The starting design was a 120-residue nanobody modelled against a GCN5-related N-acetyl-transferase from Agrococcus jejuensis. All structures and effects on binding described here were computed rather than measured.

Target sequence: MRSHPSPPDGTTDAADSRQPLVSRRAPPYPGCMSESPEVEIVDAAEQGRFELRVGGELVSFVDYADHDGRRAFPHTQTYPEFGGRGYGTQVVRAALDEAVAAGRSVVPSCPFVRAVVQQHPAEYGALVA

Starting nanobody: QVQLQESGGGLVQPGGSLRLSCAASGSFSRVNVMGWYRQTPGNQRELVATIGSYRAKKYADSLKGRFTISRENAENTVYLQMNSLKPEDTAIYYCKYHALVGRGRQAEYWGQGTQVTVSS

Modelled complex:
Amino acid sequence: MRSHPSPPDGTTDAADSRQPLVSRRAPPYPGCMSESPEVEIVDAAEQGRFELRVGGELVSFVDYADHDGRRAFPHTQTYPEFGGRGYGTQVVRAALDEAVAAGRSVVPSCPFVRAVVQQHPAEYGALVA
Amino acid sequence: QVQLQESGGGLVQPGGSLRLSCAASGSFSRVNVMGWYRQTPGNQRELVATIGSYRAKKYADSLKGRFTISRENAENTVYLQMNSLKPEDTAIYYCKYHALVGRGRQAEYWGQGTQVTVSS
Repeated sequence: MRSHPSPPDGTTDAADSRQPLVSRRAPPYPGCMSESPEVEIVDAAEQGRFELRVGGELVSFVDYADHDGRRAFPHTQTYPEFGGRGYGTQVVRAALDEAVAAGRSVVPSCPFVRAVVQQHPAEYGALVA
Repeated sequence: QVQLQESGGGLVQPGGSLRLSCAASGSFSRVNVMGWYRQTPGNQRELVATIGSYRAKKYADSLKGRFTISRENAENTVYLQMNSLKPEDTAIYYCKYHALVGRGRQAEYWGQGTQVTVSS
């Protein structure tokens, strides 16, 4: 049977430990650093937004509104005490990836969302109607 | 082409736990969603949980807090941790892979299912 208590090779600790998480692209850290607080991103459909939480605390979100088969993203927020750590980009990319998988057309009303789309045109350029 | 192999099902007593795994093989889209659905006899498959390649999660409302979906970076494997199992969780659990495979086209792939039975 396929094991899933993974061996100590790349599945549990193949991570970069060189940089703090705040101002760098923050890949997983190996070994002892597996205790890092878990980021969880959830489509909170009742609130019409994707939410990013760390340790259960809401850190960042991107609002969406669906109209005529298009998903607008009019607003994003990362709470100030969590700023500069890439959380806003993470939650926006999660929402855009869902739109790609679902075949959605997207209206990036929020300038932050628009910037992310423009920075990754091969991934997200086709979303913009 | 994507093939999905579920494992981890079985018989468990009420209150117990199981961890389902779904290993995906084949040619993958960079952006995809994988997830779990379940089916009881005479009913349609119902959503349990999904997770995108950028790790956005979605759960059926009735299962929040008991079930957790996760995804391994390098293996295209998703897991469903099922805690506090109840007899009504008895079902065949199917893994699903969903992705856009060209302009305007979507592909769905399903596993063959793994039986979960919660019974004393």

Residues are numbered sequentially along each chain, not by an antibody scheme. The nanobody lay across a largely acidic helical surface and a neighboring strand. In CDR1, Arg30 formed a salt bridge with target Glu123 but sat near the like charge of target Arg93, while Val31 rested on target Asp97 and Val100. In CDR2, Tyr54 covered target Arg93, Ala94 and Asp97, Ala56 met target Ile41 and Phe50, and Lys57 made backbone-to-backbone hydrogen bonds with target Ile41 and Asp43. Framework Asp61 lay near another acid, target Glu46.

## Candidate 1

Arg30Ser with Lys57Thr lowered predicted affinity relative to the starting design, which remained the incumbent. Serine cannot reproduce the salt bridge to target Glu123, a plausible cost. However, the candidate could not be placed reliably on the target, and the two effects could not be separated.

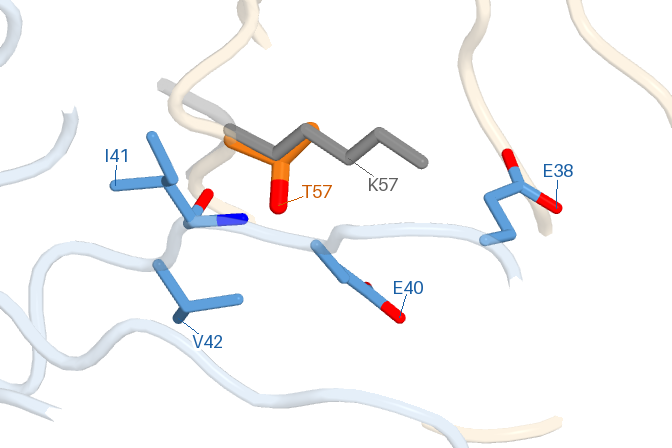
Lys57Thr is overlaid on the earlier pose, with the old side chain gray, the new one orange and target Glu38, Glu40, Ile41 and Val42 blue. These views use one predicted model apiece and draw its polar contacts as dashes; the discussion ignores those that don't recur across predictions.

## Candidate 2

Lys57Val alone was predicted to be deleterious. Lysine had bonded to the target strand through backbone atoms that valine also has, so those bonds did not explain the loss. The new binding geometry was uncertain.

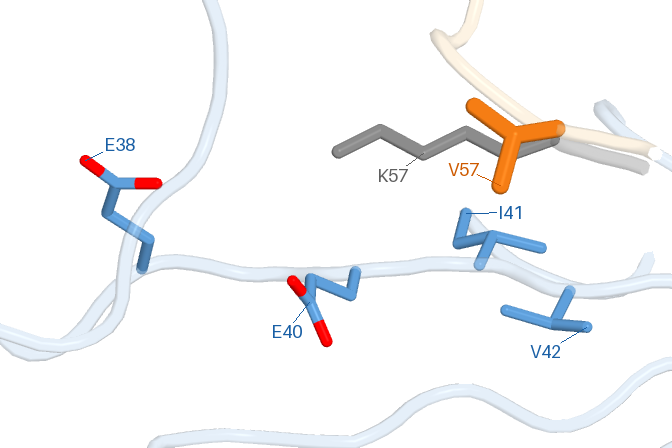
Lys57Val is shown beside target Glu38, Glu40, Ile41 and Val42.

## Candidate 3

Pairing Lys57Thr with Val101Thr in CDR3 gave a predicted loss. Binder Val101 had made no persistent target contact, and no dependable arrangement emerged to show what either threonine did.

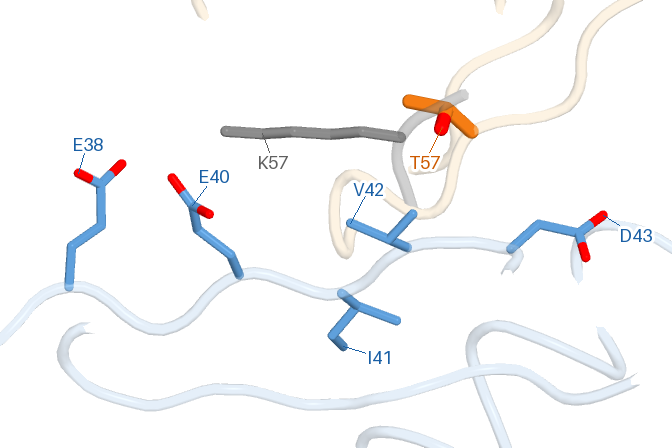
Lys57Thr is shown with target Glu38 and Glu40 through Asp43.

## Candidate 4

Val31Thr in CDR1 was computed to be unfavorable. Valine had lain against target Asp97 and Val100, and threonine keeps its shape while exchanging a methyl group for a hydroxyl. This suggested a preference for a nonpolar side chain, although the new contacts could not be established.

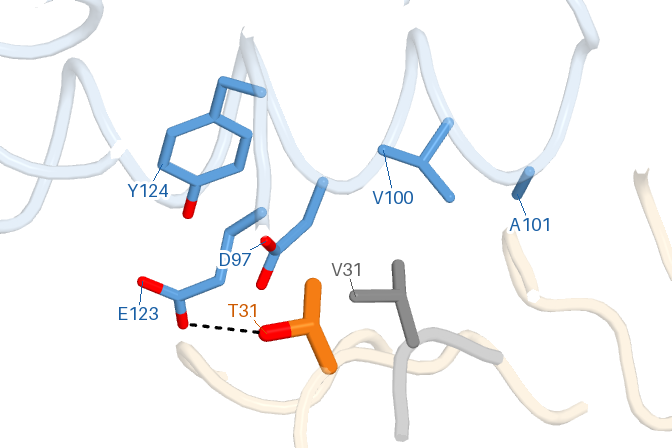
Val31Thr appears among target Asp97, Val100, Ala101, Glu123 and Tyr124.

## Candidate 5

With Leu100Ile and Gln106His in CDR3, predicted affinity fell. Both original residues had only grazed the end of a target helix, around Ala101 and Gly103. Such light contacts offered little explanation, and the candidate's placement was doubtful.

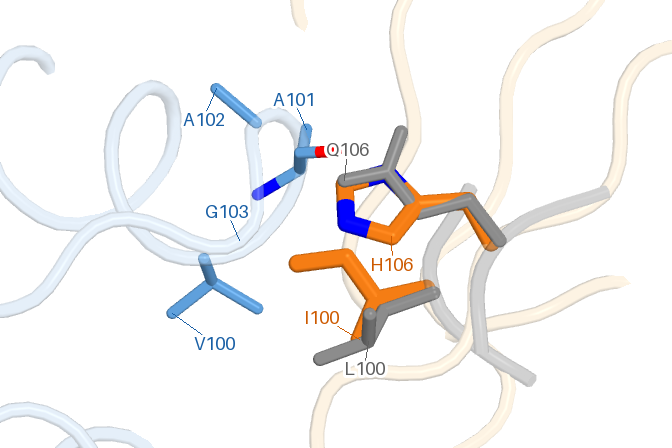
Leu100Ile and Gln106His are overlaid on the earlier pose beside target Val100 through Gly103.

## Candidate 6

Ser53Gly in CDR2 was predicted to be neutral and was not retained. Serine had brushed target Asp97, and glycine brushed target Ala94 and Asp97, suggesting that the hydroxyl contributed little. Binder Tyr54 lost its packing against target Asp97, while binder Asp61 no longer approached target Glu46, changes that may have offset each other.

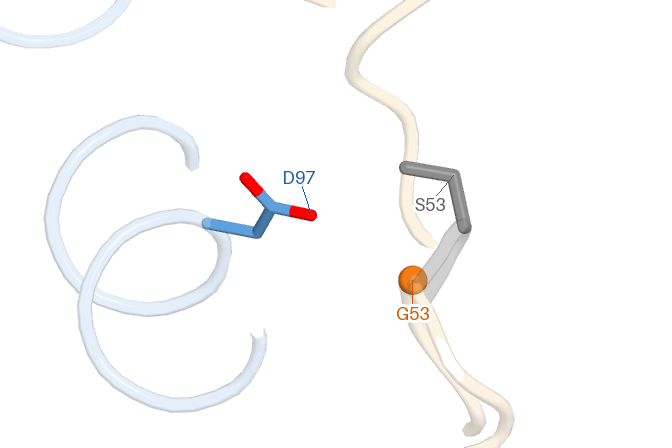
Ser53Gly is shown next to target Asp97.

## Candidate 7

Lys57Thr combined with Gln106Arg produced a predicted loss. The incumbent's lysine had paired with the target strand, whereas its glutamine had only skimmed target Ala101 through Gly103. Without a trustworthy model of the new complex, the cause remained open.

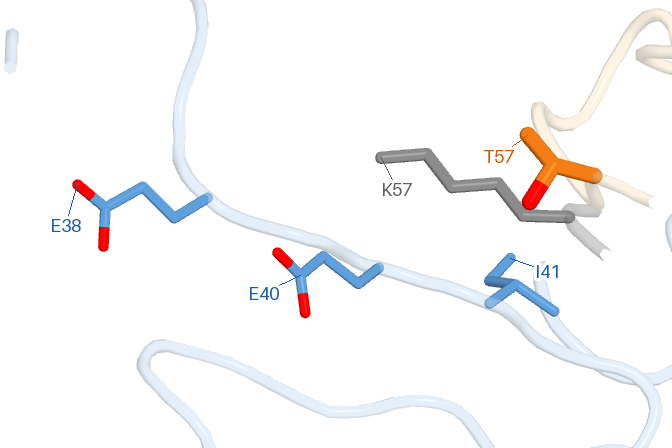
Lys57Thr is drawn near target Glu38, Glu40 and Ile41.

## Candidate 8

Together, Val31Ile and Tyr54Gly were computed to be unfavorable. Glycine removed the ring covering target Arg93, Ala94 and Asp97, while isoleucine added bulk where valine had met target Asp97 and Val100. Either could have disturbed packing, but the resulting geometry was unresolved.

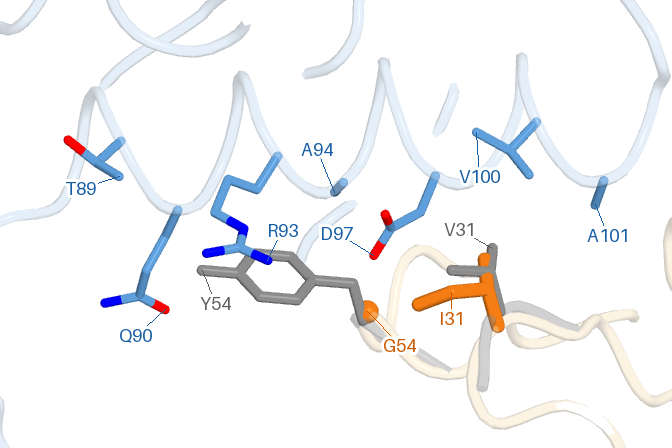
Tyr54Gly and Val31Ile are overlaid on the earlier pose near target Arg93, Ala94, Asp97 and Val100.

## Candidate 9

Arg103Leu in CDR3 reduced predicted affinity, leaving the starting design as the incumbent. The arginine had no stable partner and the candidate had no reliable placement, so contacts did not explain the result. Losing positive charge near an acidic surface was one possible cause.

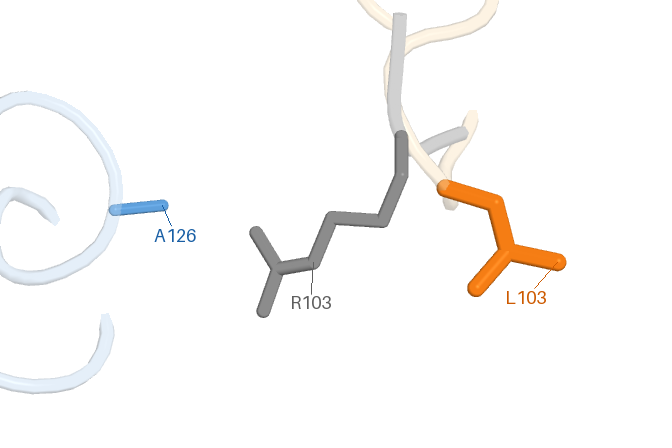
Arg103Leu is overlaid on the earlier pose with target Ala126.

## Candidate 10

Ser53Arg with Tyr54Phe brought a large predicted gain, and this candidate became the incumbent. Where serine had scarcely reached the target, Arg53 formed salt bridges with target Asp97 and Glu123 and a hydrogen bond to target Tyr124. Arginine's long side chain ends in a broad, charged group that can engage several partners, which probably outweighed its proximity to target Arg93.

Binder Phe54 kept a ring against target Arg93 and Asp97, and binder Leu100 gained packing against target Glu123. The contacts pointed toward the arginine, but neither replacement was tested alone.

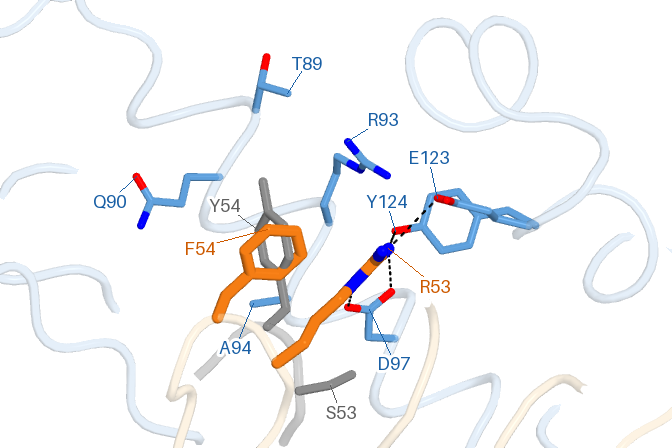
Ser53Arg and Tyr54Phe are shown with target Arg93, Ala94, Asp97, Glu123 and Tyr124.

## Candidate 11

When Arg53Lys and Ala56Asn were introduced, predicted affinity fell sharply. Lysine retains the charge but has less reach and hydrogen-bonding capacity for joining target Asp97, Glu123 and Tyr124. Asparagine put a polar group where alanine had met the nonpolar target Ile41. Both explanations were tentative, since no credible binding arrangement was found.

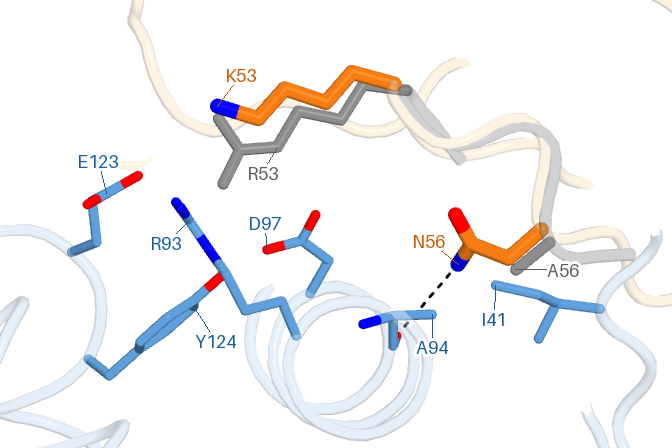
Arg53Lys and Ala56Asn are shown with target Ile41, Arg93, Asp97, Glu123 and Tyr124.

## Candidate 12

The CDR2 pair Arg53Asn and Lys58His was predicted to be deleterious. Asparagine kept none of the arginine's contacts. In the incumbent, Lys58 had formed salt bridges with target Asp43 and Glu98, despite lying near target Arg104; histidine offered only packing and a hydrogen bond with target Asp43. Binder Ala56 gained contact with target Phe50, apparently too little to compensate for the salt bridges lost at both positions.

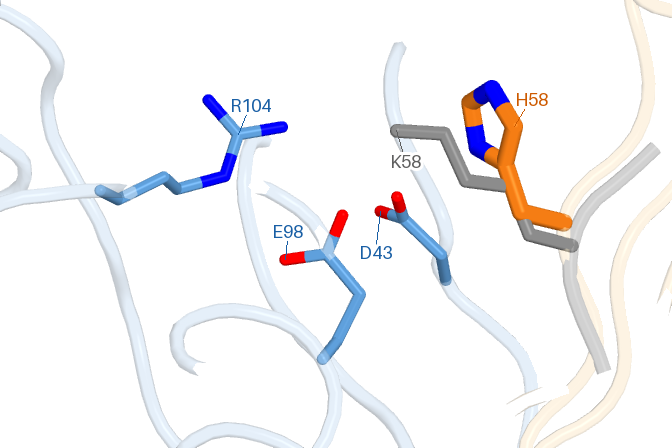
Lys58His is drawn with target Asp43, Glu98 and Arg104.

## Candidate 13

Arg30Asn with Phe54Met caused a large predicted loss. Binder position 30 touched target Glu123 only lightly, both before and after. Methionine lay against target Gln90 and Arg93, giving up the ring's contact with target Asp97. A flexible chain may cover this helix less well than a flat ring, although a cost from Arg30Asn could not be excluded.

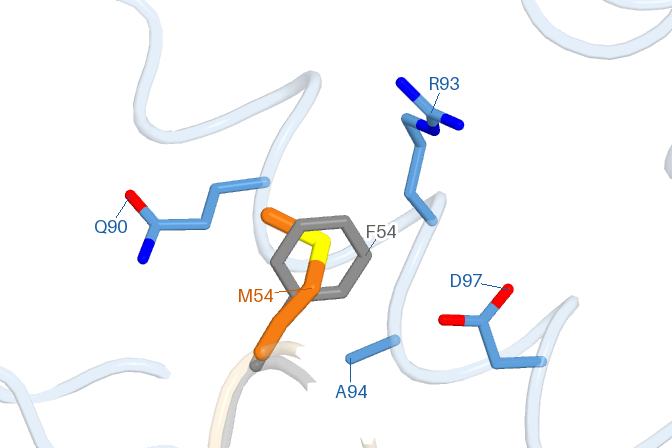
Phe54Met appears beside target Gln90, Arg93, Ala94 and Asp97.

## Candidate 14

With His98Asn alone in CDR3, predicted affinity rose greatly, establishing a new incumbent. Histidine had hydrogen-bonded to the backbone of target Val100 and Ala101 and packed against the latter; asparagine kept only the packing. Elsewhere, binder Lys58 no longer sat near the like charge of target Arg104. Reduced repulsion or an easier fit for the smaller residue may have helped, but the contacts did not clearly account for so large a gain.

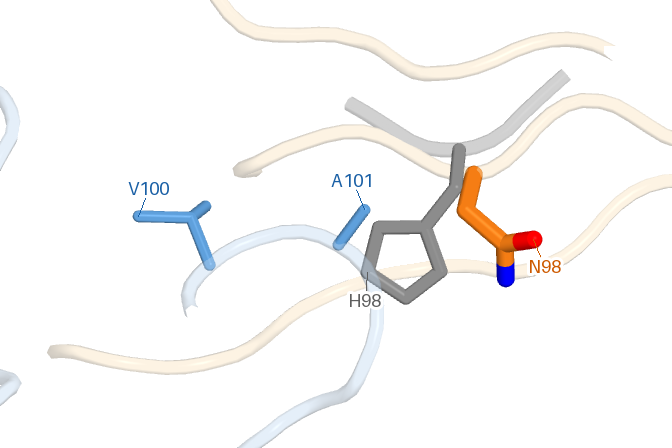
His98Asn is shown beside target Val100 and Ala101.

## Candidate 15

Lys57Thr with Gly102Ala was predicted to be beneficial, and both were carried forward. Threonine preserved the backbone hydrogen bonds to target Ile41 and Asp43, while CDR3 position 102 had no lasting contact as either residue.

Threonine suits extended backbones and alanine restricts loop motion, so either might have steadied the binder. Because Lys57Thr had also appeared in three unfavorable pairs on the starting design, it could not be considered beneficial in itself.

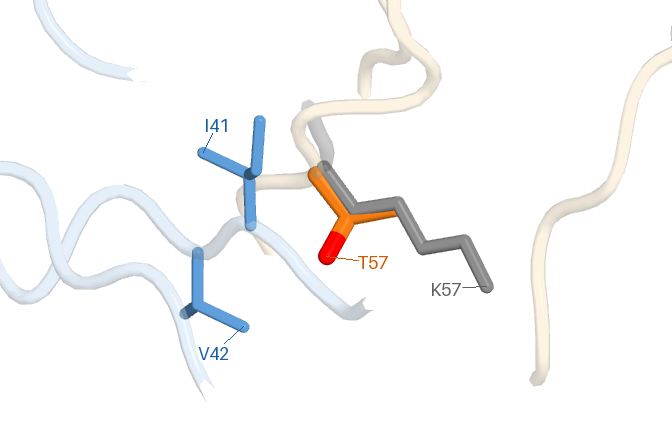
Lys57Thr is drawn alongside target Ile41 and Val42.

## Candidate 16

Val33His in CDR1 was computed to be unfavorable, and the incumbent stood. Valine had rested on target Ala101, and histidine additionally reached target Asp97 and Glu98. Binder Gln106 also gained a hydrogen bond to the backbone of target Val100. Crowding or burial of the polar ring may have cost more than these added contacts returned.

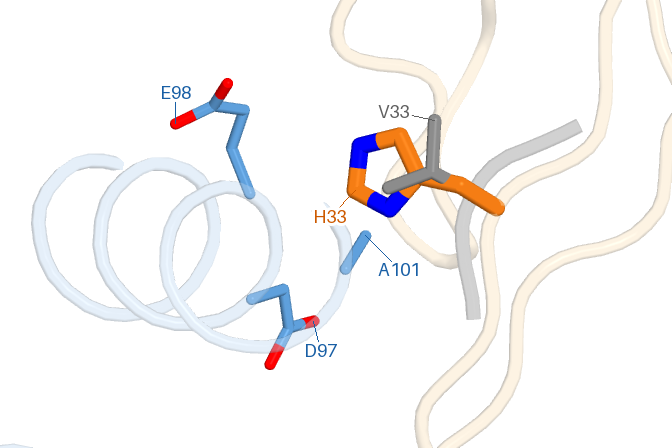
Val33His is shown with target Asp97, Glu98 and Ala101.

## The resulting design

Candidate 15 was the best design overall, with a large predicted gain over the start and a confidently modelled interface. It carried Ser53Arg, Tyr54Phe, Lys57Thr, His98Asn and Gly102Ala.

Final nanobody: QVQLQESGGGLVQPGGSLRLSCAASGSFSRVNVMGWYRQTPGNQRELVATIGRFRATKYADSLKGRFTISRENAENTVYLQMNSLKPEDTAIYYCKYNALVARGRQAEYWGQGTQVTVSS

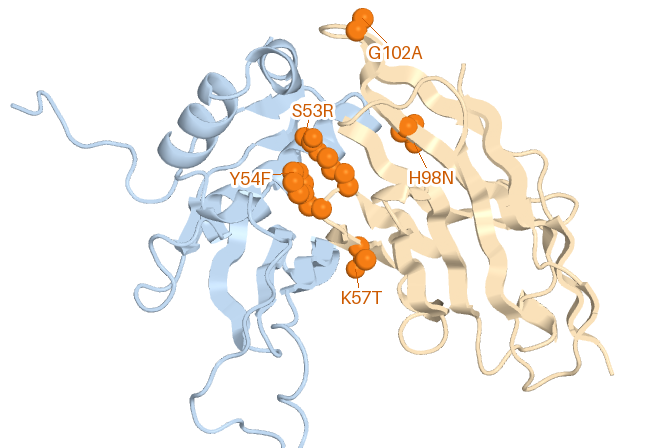
The final complex is shown with the target pale blue, the binder pale orange and the side chains that differ from the start as orange spheres.

The predictions favored a binder whose CDR2 engaged both the target's helices and its strand. On the helices, this meant arginine at binder position 53, joining target Asp97, Glu123 and Tyr124, beside an aromatic ring at binder position 54. Along the strand, it meant a small nonpolar residue at binder position 56 against target Ile41, backbone pairing at 57, and lysine at 58 opposite target Asp43. Around this core, the favored binder had nonpolar Val31, Val33 and Leu100 against the patch around target Val100 and Ala101, with asparagine rather than histidine at binder position 98.

Single replacements argued against threonine at binder position 31, histidine at 33, valine at 57 and leucine at 103. Paired replacements argued, less directly, against shortening binder Arg53, removing the ring at 54, making 56 polar or losing the charge at 58. Additional contacts alone were a poor guide: predicted affinity rose with a replacement that removed hydrogen bonds and fell with one that broadened the interface.